# Substitutions in a nanobody designed against a bacterial nucleotidyltransferase domain

The target was a bacterial polymerase beta nucleotidyltransferase domain-containing protein.

Target sequence: MVYTIDELREFIEPIARKYRLRAVYLFGSYARNNATDSSDVDILVDREGSVIRSMFDMGGLYADLCDNIGREVDLVTTQTLEQKSTQERMPWFVDNLQKEKVKIYEQR

Starting nanobody sequence: QLQLVESGGGLVQAGGSMRLSCAASGSLSGYFVGWHRQAPGKQRELVAAIEGDDLSYDDSVKGRFTISRDNTKNTVYLQMNSLKVEDTAVYYCARLDNDFSMKAYWGQGTQVTVSS

This is the structural model for those sequences.
Amino acid sequence: MVYTIDELREFIEPIARKYRLRAVYLFGSYARNNATDSSDVDILVDREGSVIRSMFDMGGLYADLCDNIGREVDLVTTQTLEQKSTQERMPWFVDNLQKEKVKIYEQR
Amino acid sequence: QLQLVESGGGLVQAGGSMRLSCAASGSLSGYFVGWHRQAPGKQRELVAAIEGDDLSYDDSVKGRFTISRDNTKNTVYLQMNSLKVEDTAVYYCARLDNDFSMKAYWGQGTQVTVSS
Repeated sequence: MVYTIDELREFIEPIARKYRLRAVYLFGSYARNNATDSSDVDILVDREGSVIRSMFDMGGLYADLCDNIGREVDLVTTQTLEQKSTQERMPWFVDNLQKEKVKIYEQR
Repeated sequence: QLQLVESGGGLVQAGGSMRLSCAASGSLSGYFVGWHRQAPGKQRELVAAIEGDDLSYDDSVKGRFTISRDNTKNTVYLQMNSLKVEDTAVYYCARLDNDFSMKAYWGQGTQVTVSS
């Protein structure tokens, strides 16, 4: 089964509120509209100002996302994407992600 | 592919103790490894984690549960003391990689049932 973006928003929105995430984006195959039944859900989170303080909190966020979506998740933070080392090692990936990302949640 | 197998679950009376094991087919050294639990009809929750020398616990289990690791056996343990009926759940072990993206390797789970 391939989820729609509206379905993914529905699964992700309550979790984004729980952790007070600033924004959530899809990237990868779901953002490109070429996902298959076996595709992971690729998620970029902006945790600026959130309740996340530690790797333990990130682990909780990850588990909640996997459980609510019911599928494998690849989770990236905007903090990691903005690191100099990431931009130097994977400039093509960073550029493609920024171009393809689809915002599905934003804190007001 | 990394495989994780939990064991040690079963039936225990409230106030009792139980030790869970998570045996891995590869290294757990240096990785974030967590114990999660899922009660029927509830979301899975992370209750304990170990990363290097850093141990972390959810408030609901703090002081009662202890996570530990034996790197020579590629095994992570969860010692559960003073068990409560509310601790009844399937317990899952997971290695959570956080290289560039975060991705978990999950075990199959082991049932813990705490009776009053």

All structures and binding effects were predicted rather than measured, so experiments might show otherwise.

## Mutant 1: L96R

Binder L96, in CDR3, lay against target M55 and Y62. With arginine there, predicted binding was much weaker, and the parent sequence was kept. No reliable pose emerged, probably because a charge was costly to bury beside these largely nonpolar side chains.

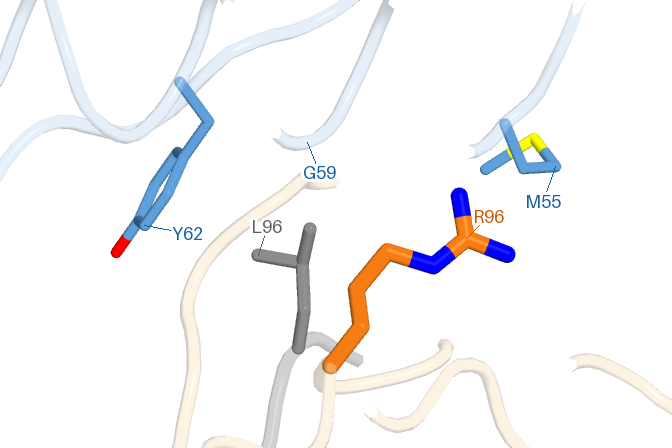
L96R, with the old side chain in gray, the new one in orange and target M55, G59 and Y62 in blue. The close-ups each come from a single predicted structure, whose polar contacts are dashed; a bond that most other predictions lack is treated as absent in the text.

## Mutant 2: F100W

F100, in CDR3, rested among target V76, T80, T86, M90 and F93. The tryptophan mutant was a far poorer predicted binder and could not be placed confidently. Its larger ring system may have overfilled the site.

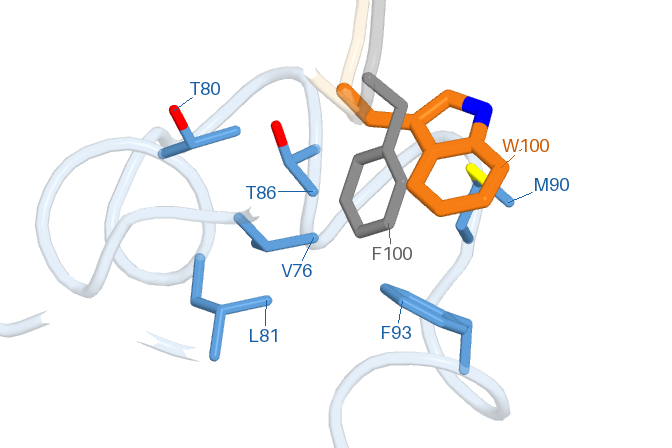
F100W beside target V76, T80, L81, T86, M90 and F93.

## Mutant 3: S56N

Binder S56, in CDR2, touched target F56. Asparagine left predicted binding essentially unchanged and was not adopted. It made the same contact, suggesting that either small polar residue could sit beside the ring.

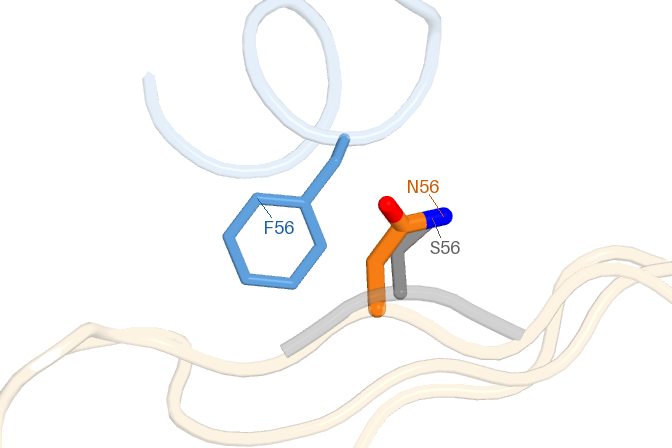
Binder S56N beside target F56.

## Mutant 4: N98M

N98, in CDR3, contacted target M55. Methionine reduced predicted binding. The new residue still reached M55, but binder L96 and M102 no longer did, so the longer side chain may have displaced its neighbors.

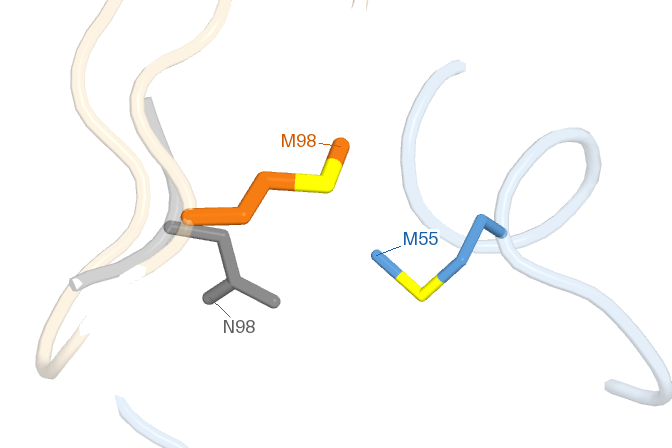
N98M beside target M55.

## Mutant 5: N98D

The same asparagine, next to target M55, was changed to aspartate. This was predicted to be strongly deleterious, and no dependable pose was found. Since the two residues are similar in shape, the likely cause was the added charge or the lost amide.

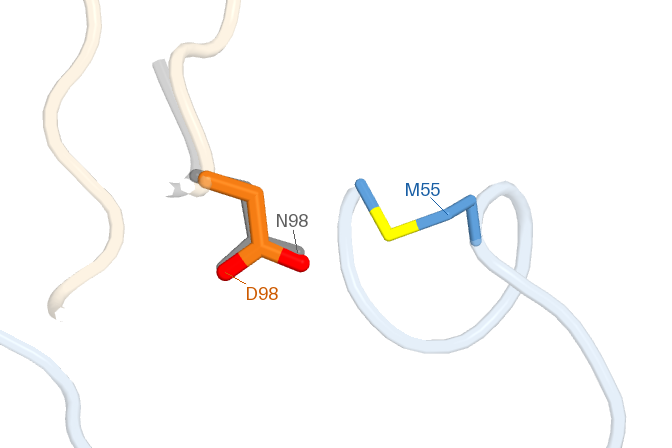
N98D beside target M55.

## Mutant 6: D58Y+F100A+K103V

D58, in CDR2, grazed target F56. In CDR3, F100 occupied the patch around target M90, and K103 formed salt bridges with target D40 and D74. Replacing all three greatly reduced predicted binding and left the pose uncertain. Losing both nonpolar surface and charge pairing could explain this, although no single substitution could be blamed.

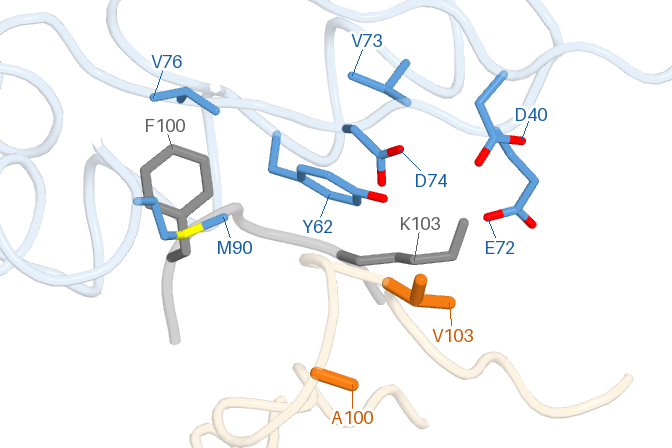
F100A and K103V laid onto the parent pose, near target D40, D74, V76 and M90.

## Mutant 7: A49D+D58N+K103P

In CDR2, A49 lay against target F56 and D58 brushed it, while K103 paired with target D40 and D74. The mutant was a poorer predicted binder. It took a different pose, in which D49 met target S54 and M55 and hydrogen-bonded to the M55 backbone. Binder N58 touched F56, and P103 made no lasting contact. The lost salt bridges may have contributed.

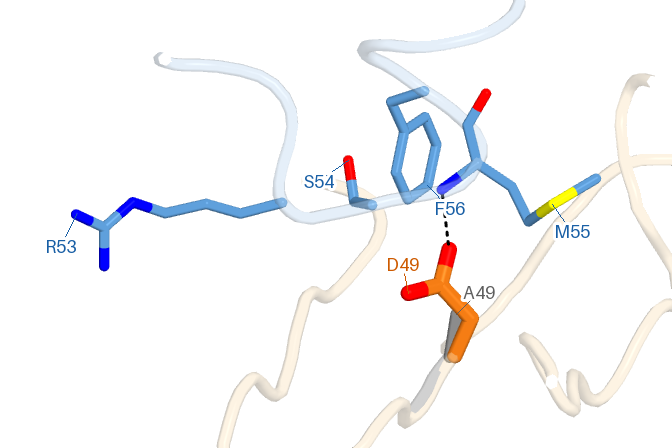
A49D near target R53, S54, M55 and F56, with the parent binder laid onto the new pose.

## Mutant 8: Y57I

Y57, in CDR2, made only glancing contact with target F56. Isoleucine was predicted to destabilize the complex. It had no persistent partner on the target, but so small a change in contacts did not explain the result.

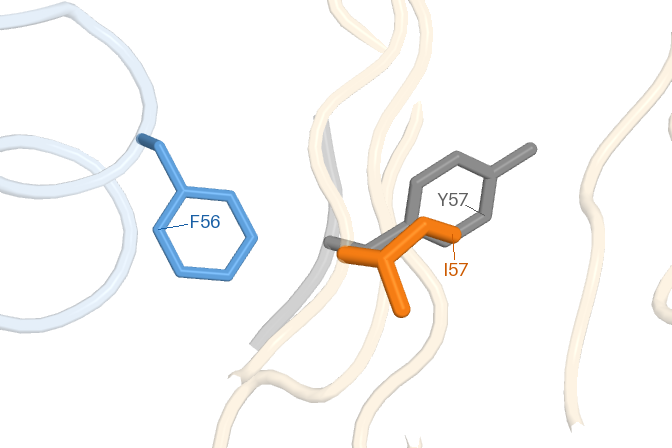
Y57I near target F56.

## Mutant 9: M102D

M102, in CDR3, nestled among target M55, M58, Y62 and L75, and its backbone hydrogen-bonded to that of L75. Predicted binding was far weaker with aspartate. No convincing pose remained, presumably because a short, charged side chain was a poor match for this hydrophobic pocket.

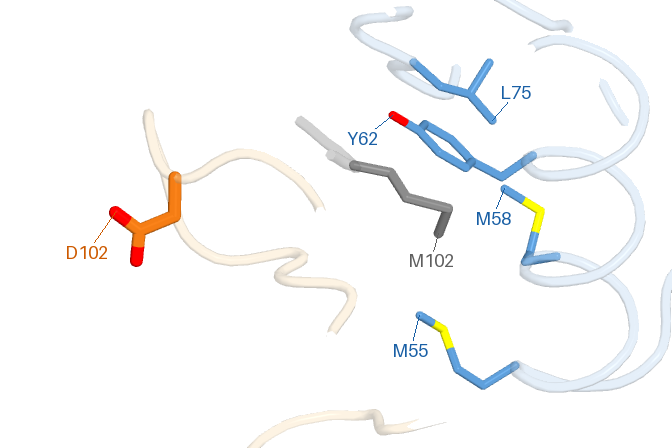
M102D laid onto the parent pose, among target M55, M58, Y62 and L75.

## Mutant 10: S56F+Y57I+M102G

Binder S56 touched target F56, Y57 skimmed it, and M102 filled the pocket beside target L75. Together, the substitutions were predicted to destabilize the complex severely, and the pose was unresolved. Glycine would have emptied the pocket, but its effect could not be separated from those of the CDR2 changes.

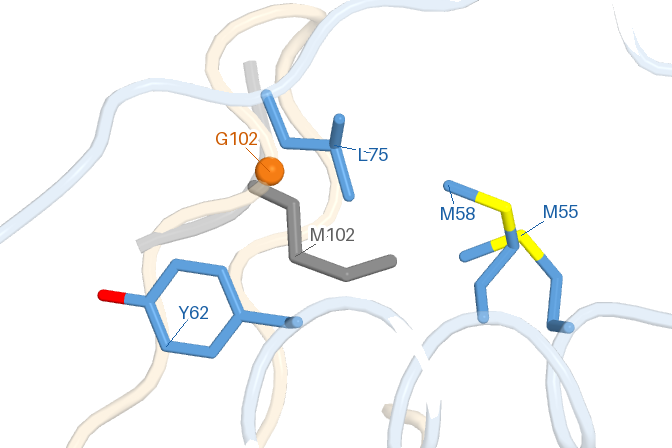
M102G among target M55, M58, Y62 and L75.

## Mutant 11: F100H+K103R+A104V

F100 lay on the patch around target M90, and K103 paired with target D40 and D74. A104, also in CDR3, touched target Y62 and hydrogen-bonded to it through the binder backbone. The mutant was a much poorer predicted binder, with no trustworthy pose. A polar histidine on the patch, or crowding by valine at Y62, might have been responsible.

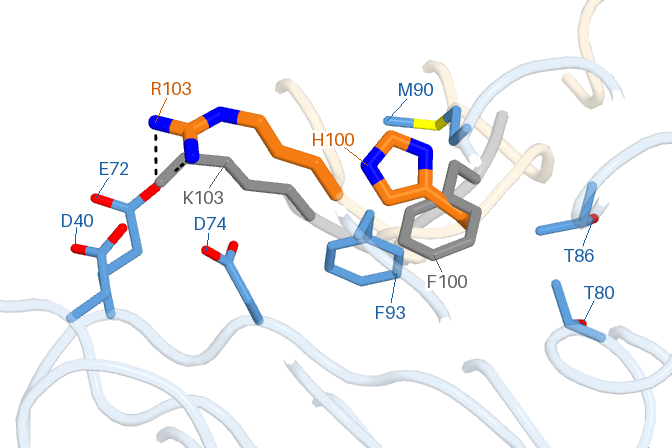
F100H and K103R near target D40, E72, D74, M90 and F93.

## Mutant 12: K103R

Here the lysine bridging target D40 and D74 was replaced alone, still in the starting sequence. Predicted binding improved, and this mutant became the parent sequence. R103 kept both salt bridges and added one to target E72, while framework Q43 gained contact with target D67. The broad guanidinium group probably spanned the acidic cluster better than a single amine. The result also suggested that the other substitutions had caused the loss in mutant 11.

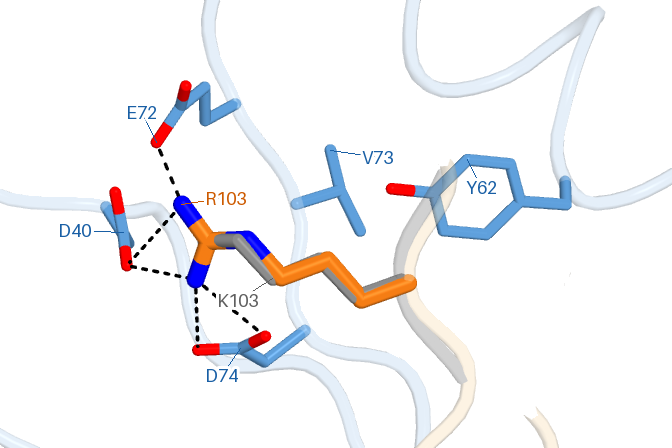
K103R beside target D40, E72 and D74.

## Mutant 13: F32L+E51L+F100V

F32, in CDR1, lay against target M55 and F56, and E51, in CDR2, just reached M55. F100 contacted its usual patch, which in this parent included target L81. Predicted binding was weaker with the three substitutions. L32 and L51 each touched M55 and F56, while V100 retained only target T86, M90 and F93. Binder D54 gained contact with F56, but framework L46 lost target F56, G59 and G60. This redistribution may have been costly, though its source was not isolated.

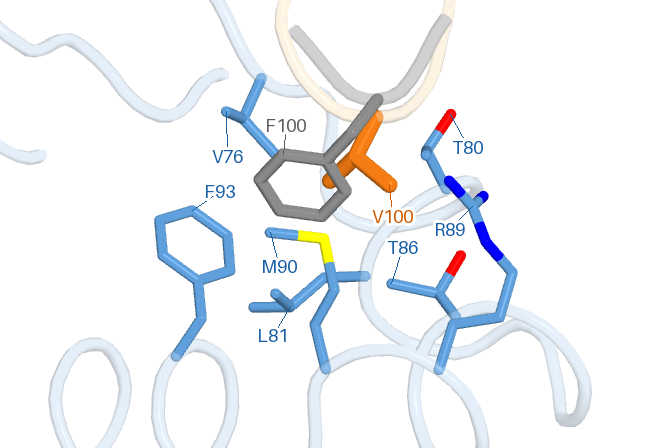
F100V among target V76, T80, L81, T86, M90 and F93.

## Mutant 14: A49Y

The methyl group of binder A49 sat against target F56. Tyrosine was predicted to be highly deleterious. The nanobody could not be positioned reliably, which suggested that this close approach left no room for a ring.

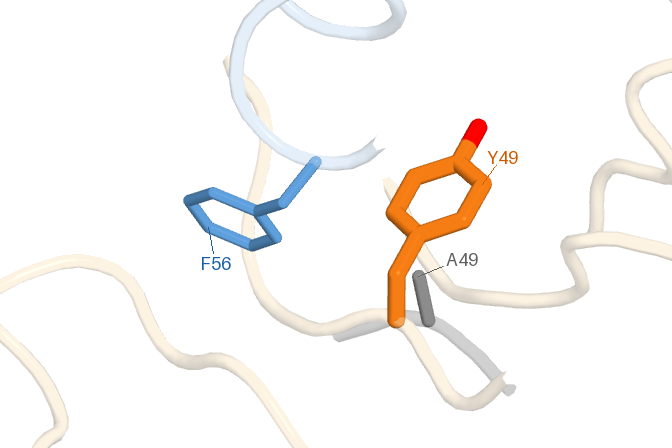
A49Y beside target F56.

## Mutant 15: F100G

Glycine removed the binder side chain that touched target V76, T80, L81, T86, M90 and F93. Predicted binding was sharply reduced, with no well-defined pose. Lost hydrophobic contact and a more flexible CDR3 were both plausible causes.

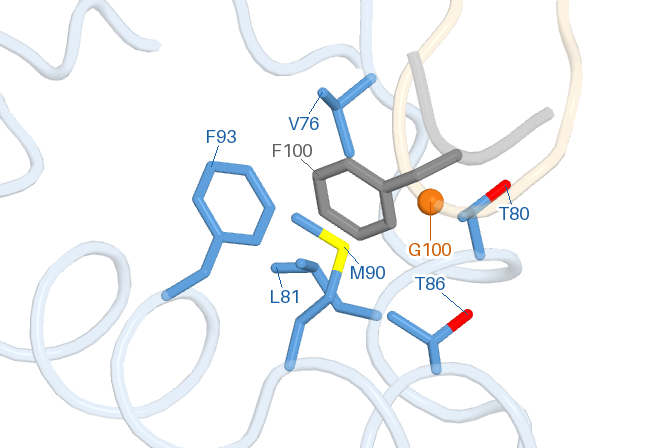
F100G beside target V76, T80, L81, T86, M90 and F93.

## Mutant 16: R103W

Binder R103 formed salt bridges with target D40, E72 and D74. Tryptophan gave a far poorer predicted binder, whose placement was uncertain. A bulky, neutral ring presumably could not replace the positive charge amid these carboxylates.

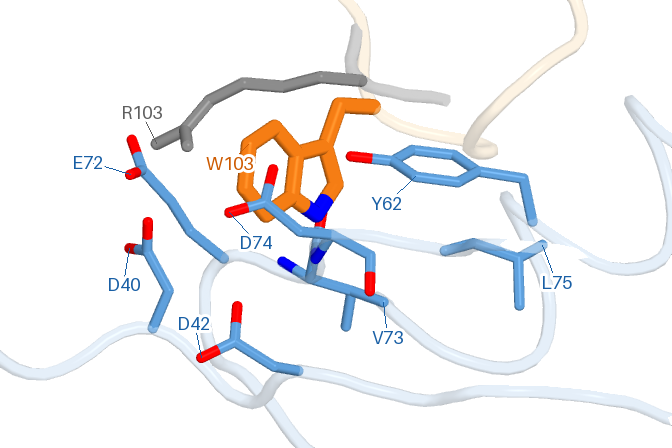
R103W laid onto the parent pose, near target D40, E72 and D74.

## Mutant 17: L96Y

Binder L96, which contacted target M55 and Y62, was changed to tyrosine. Predicted binding was much stronger, and L96Y joined K103R in the parent sequence. Y96 lay against target G59 and Y62, giving up M55, and binder L46 lost contact with target G60. Glycine leaves a helix backbone exposed, and the flat ring probably covered that surface without the charge that arginine had brought.

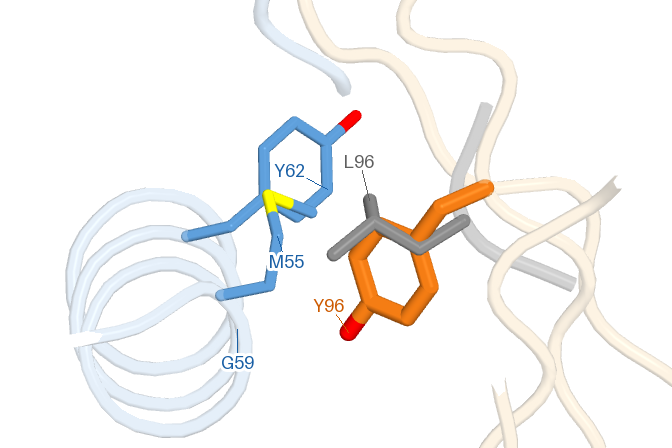
L96Y beside target M55, G59 and Y62.

## Mutant 18: D58S+F100V+S101A

In this parent, binder D58 rested on target F56, F100 covered its patch, and S101, in CDR3, lightly touched target D74, L75 and V76. The combination was predicted to be beneficial and was carried forward. S58 and A101 kept their predecessors' contacts, whereas V100 held target T86, M90 and F93 but lost V76, T80 and L81. These contacts did not explain the gain, and no substitution could be credited alone. Removing a charge beside F56 may have helped.

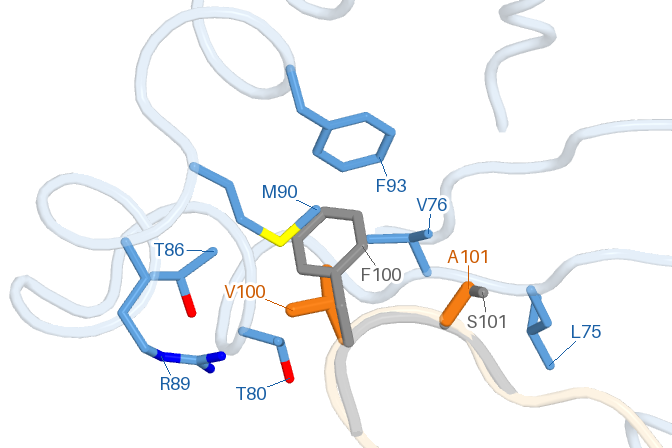
F100V and S101A near target L75, V76, T86, M90 and F93.

## What the target wants from a binder

The best design was mutant 18, which carried D58S+L96Y+F100V+S101A+K103R and was a far better predicted binder than the starting nanobody.

Final sequence: QLQLVESGGGLVQAGGSMRLSCAASGSLSGYFVGWHRQAPGKQRELVAAIEGDDLSYSDSVKGRFTISRDNTKNTVYLQMNSLKVEDTAVYYCARYDNDVAMRAYWGQGTQVTVSS

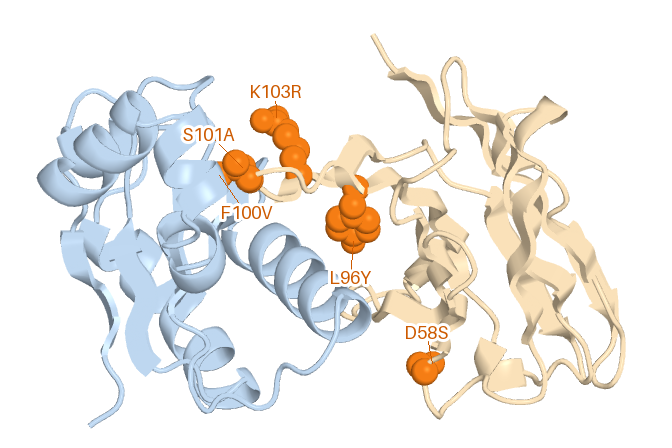
The final complex, with the target in pale blue, the binder in pale orange and side chains that differ from the start as orange spheres.

The predictions favored an interface carried largely by CDR3. Tyrosine was preferred at binder position 96, over target G59 and Y62, and arginine at 103, against target D40, E72 and D74. Methionine at 102 filled the hydrophobic pocket and paired its backbone with target L75. Position 100 appeared to need a nonpolar side chain against target M90 and F93: phenylalanine served, as did valine in the final combination, whereas glycine and tryptophan were strongly disfavored.

Around this core, binder F32, L46, A49, S56 and S58 surrounded target F56, with a small residue favored at 49. Neutral N98 met target M55, and A104 and W106 met target Y62. Polar links joined binder Q43, R44 and D99 to target N68, D67 and R89, respectively, although these binder positions were never varied.

The predictions argued against the charged residues tried at binder positions 96, 98 and 102, against extra bulk at 49 or 98, against isoleucine at 57, and against losing the positive charge at 103.